An acetyltransferase site lined with both carboxylates and aromatic rings poses a mixed chemical problem. A binder must cover the rings while supplying partners for the polar groups that it takes out of water. The target here was the [ribosomal protein bS18]-alanine N-acetyltransferase from Eubacteriales, and the binder was a 72-residue minibinder. Nothing was measured experimentally; all structures and binding effects were computational predictions.

Target sequence: MPLIRPMCLEDLTEITYWEPILFGLSAWSREDYEQEMTENPFSHYFIAEVDGRIAGYLGVYLAYEHAEILTLATIPDYQRQGIARSLLHHAFDLARQAGCQVMSLEVRQSNQRAIALYQSEGFARVAVRKNYYADHEHADLMIKEMRENG

Starting binder: RSKKLNYGEMKPKEEVLEFAEKAIELAEKKGNEALKARLKKIKKRVEATDDKEKIMMLDHIIDIVVAILESQ

In the starting model, the binder's N-terminal loop lay among the target's E19, F23, W28, L70 and E106. Its third helix ran from the target's F42 past Y61 to R129, and its second helix reached the target's E65. Each trial mutated the binder and was compared with the parent sequence, meaning the best design up to that point.

Trial 1 combined S2Y in the loop with R38H in the second helix, and the predicted consequence was preserved binding. The serine had hydrogen-bonded to the target's E68, E106 and I69 backbone. Tyrosine gave up these bonds but kept the backbone pairing and packing with the target's L70, while position 38 remained marginal to the interface. The serine's polar network therefore appeared dispensable in this combination. The parent sequence stayed unchanged.

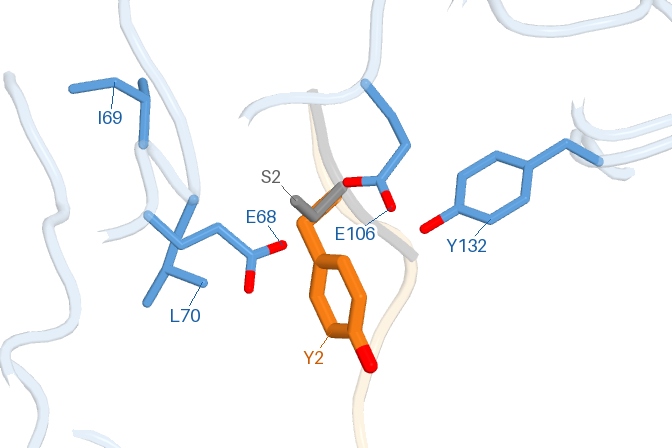
S2Y near the target's E68, L70 and E106, with the old side chain gray, the new one orange and target residues blue. Only one of the repeated predictions is pictured each time, with dashes for its possible hydrogen bonds; the text counts only contacts that most of the models share.

Trial 2 made A67E in the third helix, and the variant seemed, in the model, to bind far more strongly than the parent sequence. Alanine had only grazed the target's A127, R129 and L141, whereas glutamate packed against R129 and formed a salt bridge with it. Far away, the binder's K4 and Y7 also gained contact with the target's Q35. Charge pairing was a plausible contributor, although these distant shifts left the cause uncertain. A67E was carried forward.

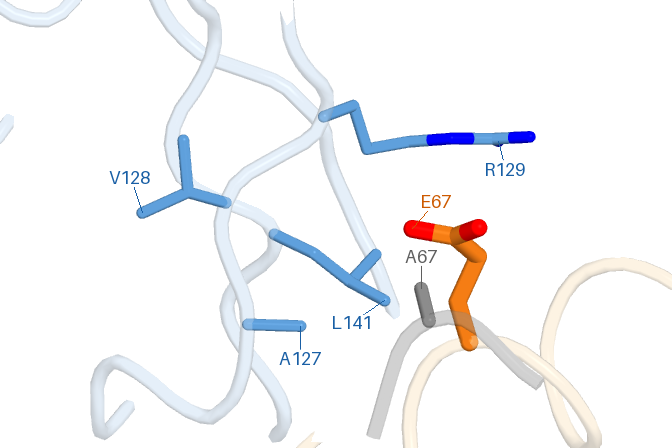
A67E beside the target's A127, R129 and L141.

Trial 3 paired K4P in the loop with K54H in the third helix, and the short version of the prediction was likely better binding. Proline retained the lysine's packing on the target's W28, D32 and E36 but let go of Q35. The backbones of the binder's S2 and L5 gained hydrogen bonds to the target's W28 and Y61, respectively. Histidine kept contact with the target's F42 and added a hydrogen bond to Y64. Proline restricts backbone rotation and may have steadied the loop, but the credit could not be divided. Both mutations entered the parent sequence.

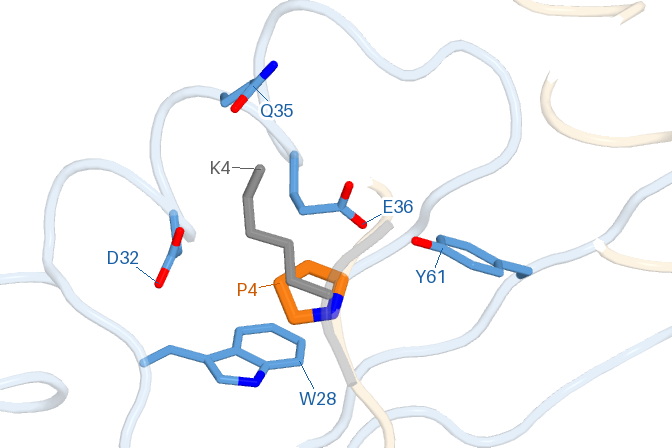
K4P among the target's W28, D32, Q35 and E36.

In trial 4, the E67A and S71D variant, modelled in complex with the target, was seemingly no different as a binder. At this end of the third helix, alanine still touched the target's R129 but could not form the salt bridge. Aspartate kept the serine's packing on the target's A127 and added a hydrogen bond to the V128 backbone. Either the changes offset each other or neither mattered much. The pair was not adopted.

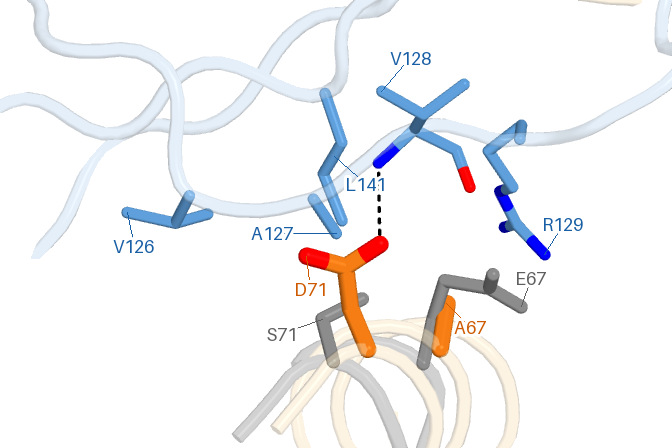
E67A and S71D along the target's A127, V128 and R129.

Trial 5 introduced S2N and R45E, with greatly weakened binding as the computed consequence. Asparagine lost the serine's hydrogen bonds, including the backbone pairing with the target's L70 that tyrosine had preserved. The neighbouring binder residues R1 and K3 also lost bonds to the target's E106 and Y132, respectively. In the second helix, glutamate replaced an arginine that had formed a salt bridge with the target's E65, suggesting that attraction had turned into repulsion. Either mutation could have been responsible, and both were discarded.

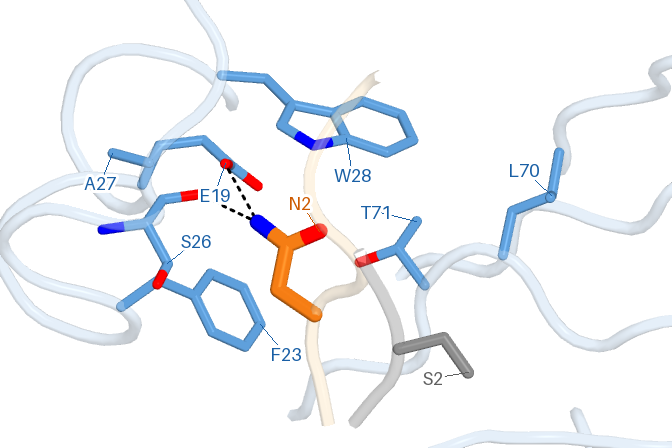
S2N near the target's W28, L70 and T71, with the old binder laid onto the new pose.

Trial 6 tested P4K with R45Y, and it seemed from the prediction that this variant bound about as strongly as the parent sequence. Lysine regained its hydrogen bond to the target's Q35, while the loop's backbone bonds to the target's W28 and Y61 disappeared. Tyrosine at position 45 packed on the target's Y64 and hydrogen-bonded to E65. A neutral donor could apparently stand in for arginine, and proline was not essential in this pairing. The parent sequence was retained.

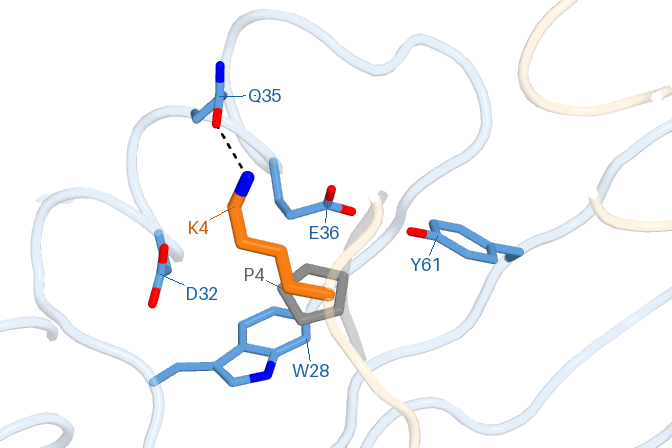
P4K beside the target's W28, D32 and Q35.

For trial 7, R45E with E67A, the forecast in brief was much worse binding. Glutamate at position 45 still lay against the target's Y64, but the salt bridge to E65 was gone. Alanine at position 67 likewise gave up the bridge to the target's R129. Both variants containing R45E had now fared badly, consistent with a penalty for placing an acid near a target carboxylate. Neither mutation was kept.

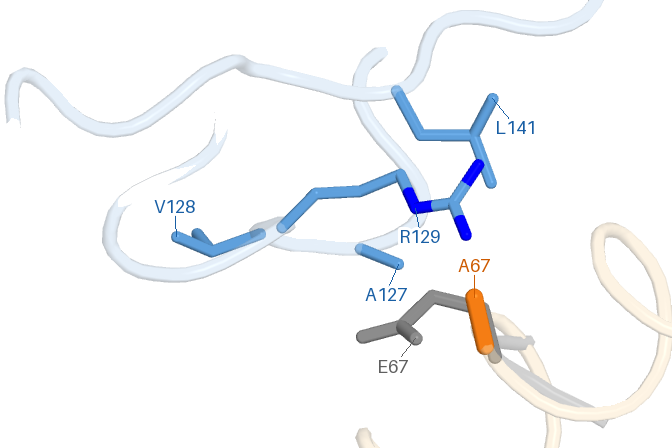
E67A near the target's R129 and L141.

Trial 8 isolated E67A, and the modelled complex suggested essentially unaltered binding. The salt bridge to the target's R129 and the packing on L141 were lost, as were the contacts of the binder's K3 with the target's Y132. This pointed to R45E as the main liability in trial 7. It also showed that glutamate at position 67 was unnecessary in this parent sequence, so the local contacts did not fully explain the large gain in trial 2. The parent sequence stood.

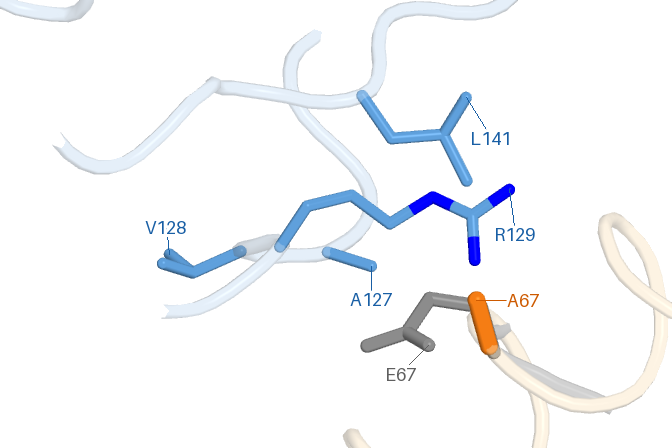
E67A facing the target's A127, R129 and L141.

Trial 9 placed M57I and H60K in the third helix, and the expected consequence was preserved binding. Isoleucine covered the same target residues as methionine, namely F42, Y61 and A63. Lysine stayed against the target's Y61 and replaced the histidine's hydrogen bond to the target's E68 with a salt bridge. Each substitute apparently did its predecessor's job, and the added charge brought no evident benefit. Neither was carried forward.

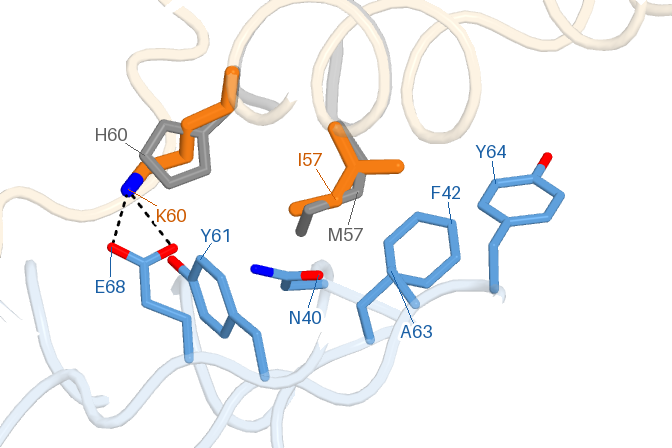
M57I and H60K against the target's F42, Y61, A63 and E68.

Trial 10 brought together K3Y, E53I, E67A and S71D, and the variant appeared in the calculation to bind more strongly than the parent sequence. In the loop, tyrosine traded the lysine's hydrogen bonds with the target's Y132 for packing on both Y132 and Y133 and a bond to the A134 backbone. In the third helix, the glutamate at position 53 had rested on the target's P41, whereas isoleucine packed on N40 and F42. Positions 67 and 71 behaved as in trial 4, where that pair alone had been neutral. The gain therefore probably involved K3Y, E53I or both, each of which replaced a charged side chain with one better suited to covering aromatic rings. All four mutations were carried forward.

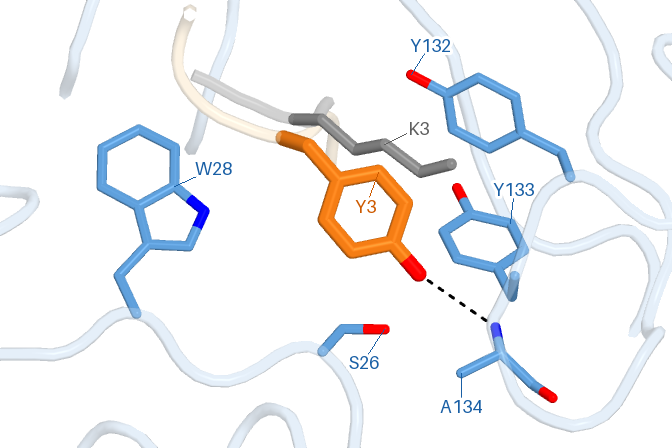
K3Y beside the target's Y132, Y133 and A134.

Trial 11 made L5K and D71Y, and the prediction came down to likely no change. Lysine packed on the target's Y61 as leucine had, while its backbone hydrogen bond switched to the target's E36. Tyrosine exchanged the aspartate's bond to the target's V128 backbone for broader packing across V126, A127 and V128. Both positions seemed tolerant of quite different chemistry. The parent sequence was left as it was.

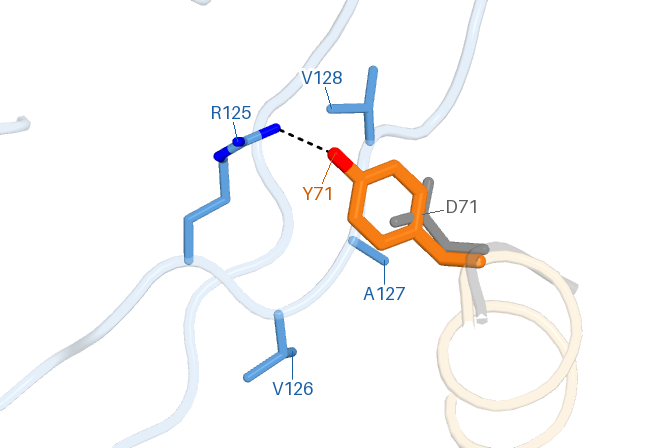
D71Y over the target's V126, A127 and V128.

In trial 12, the D63Q variant, modelled with the target, looked no different as a binder. The aspartate in the third helix had formed a salt bridge with the target's R129, and glutamine made no persistent contact. With position 67 already alanine, this arginine could evidently go without either acidic partner, perhaps because water competed for its charge. D63Q was not adopted.

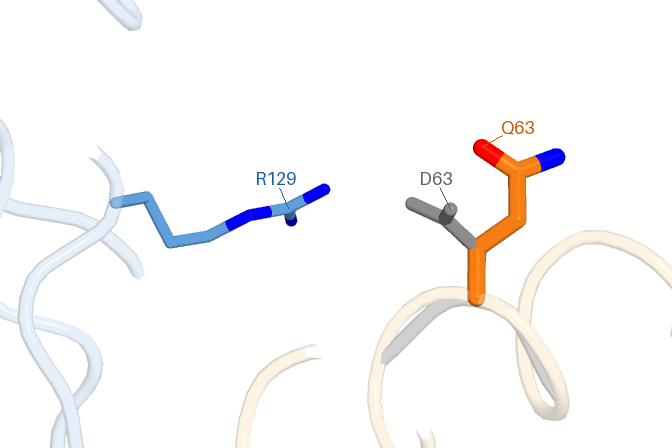
D63Q near the target's R129.

Trial 13 combined R1Q, R45K, H54L and D63E, and the predicted consequence was a large loss of binding. Glutamine still packed on the target's F23 and W28, but it reduced the arginine's salt bridge with E19 to a hydrogen bond and lost the bond to the S26 backbone. Lysine at position 45 kept its charge yet made no bridge to the target's E65. Leucine at position 54 packed on the target's F42 and Y64, and glutamate at position 63 preserved the bridge to the target's R129. The arginine replacements were thus the likeliest causes, though neither was isolated. All four mutations were dropped.

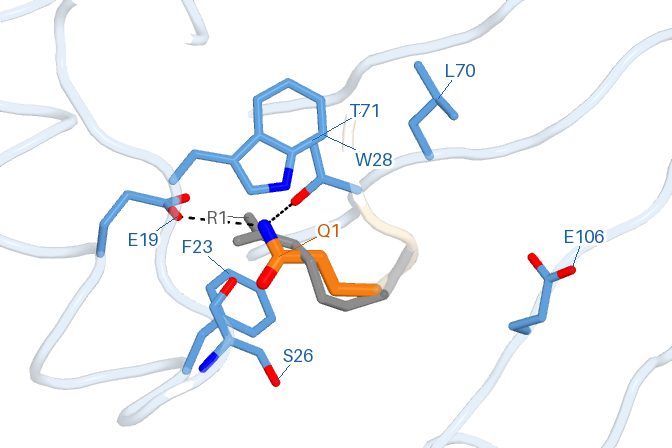
R1Q among the target's E19, F23, S26 and W28.

Trial 14 tried A67N, which seemed by computation to bind about as strongly as the parent sequence. Asparagine leaned on the target's R129 just as alanine had, and its amide found no hydrogen-bonding partner there. This fitted a position that had become largely indifferent to the side chains tried. Alanine was retained.

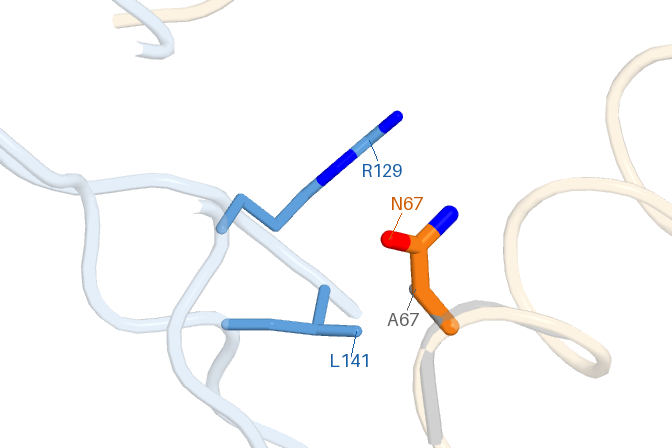
A67N next to the target's R129 and L141.

For trial 15, L5N with R45Y, the short prediction was again likely no change. Asparagine replaced the leucine's packing on the target's Y61 with a hydrogen bond, and its backbone bonded to the target's E36. Tyrosine once more packed on the target's Y64 and hydrogen-bonded to E65. This supported the inference that reaching the carboxylate with a donor mattered more than positive charge. The parent sequence stayed in place.

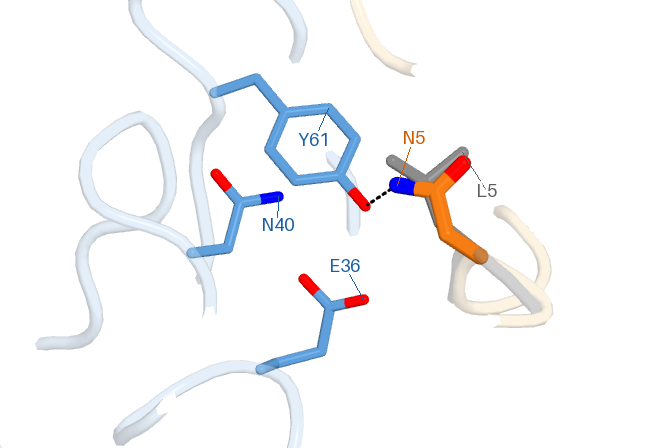
L5N near the target's E36, N40 and Y61.

In trial 16, the modelled R1Q and Y7H variant was seemingly a weaker binder. Glutamine again lacked the salt bridge to the target's E19 and the bond to S26, and this time the backbone pairing with E106 also went. The tyrosine at loop position 7 had spread across the target's Q35, E36, E39 and N40, hydrogen-bonding to E36 and N40, whereas the smaller histidine only skimmed that surface. Either substitution could have loosened the loop, and both were discarded.

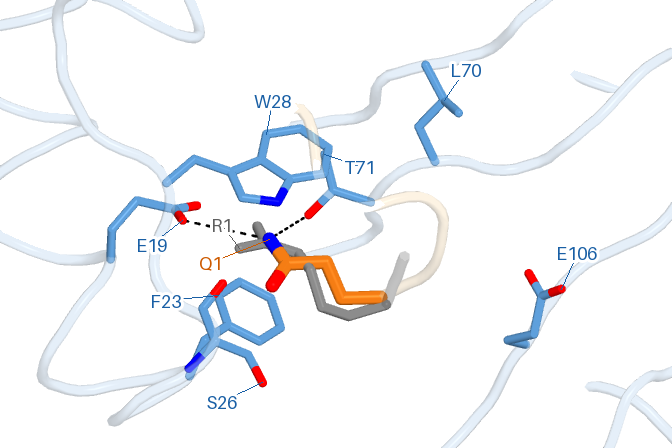
R1Q beside the target's E19, F23, W28 and E106.

The best design overall was that of trial 10, which was predicted to bind far better than the starting binder and had a confidently modelled interface. It differed from the start by K3Y, K4P, E53I, K54H and S71D, position 67 having returned to alanine.

Final binder: RSYPLNYGEMKPKEEVLEFAEKAIELAEKKGNEALKARLKKIKKRVEATDDKIHIMMLDHIIDIVVAILEDQ

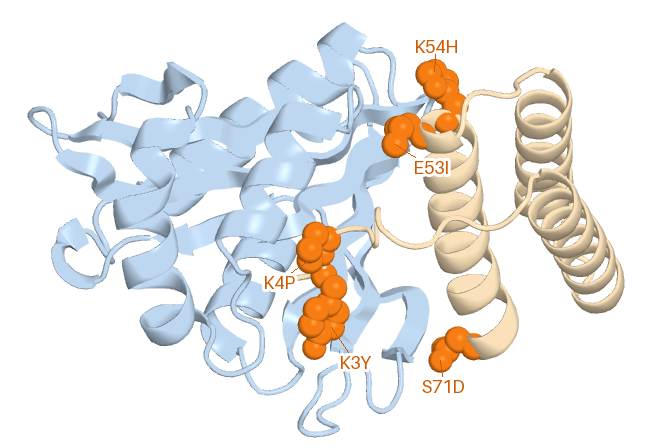
The final complex, with the target pale blue, the binder pale orange and the side chains that differ from the start as orange spheres.

The predictions favored a binder anchored by its N-terminal loop, with arginine at position 1 pairing with the target's E19 and lying against F23 and W28. They favored a residue at position 2 that kept its backbone paired with the target's L70, and tyrosines at positions 3 and 7 to cover the target's Y132 and Y133 and its E36 and N40, respectively. Proline suited position 4, although lysine was tolerated. Most of these preferences rested on combined mutations.

Along the helices, the models favored arginine or tyrosine at position 45 to reach the target's E65, nonpolar side chains at 53 and 57 against the target's F42, and a hydrogen-bond donor at 60 for the target's E68. Binder positions 5, 63, 67 and 71 allowed variety in the later designs. The predictions argued most clearly against an acid at position 45, and more tentatively against lysine there, glutamine at position 1, asparagine at position 2 and histidine at position 7.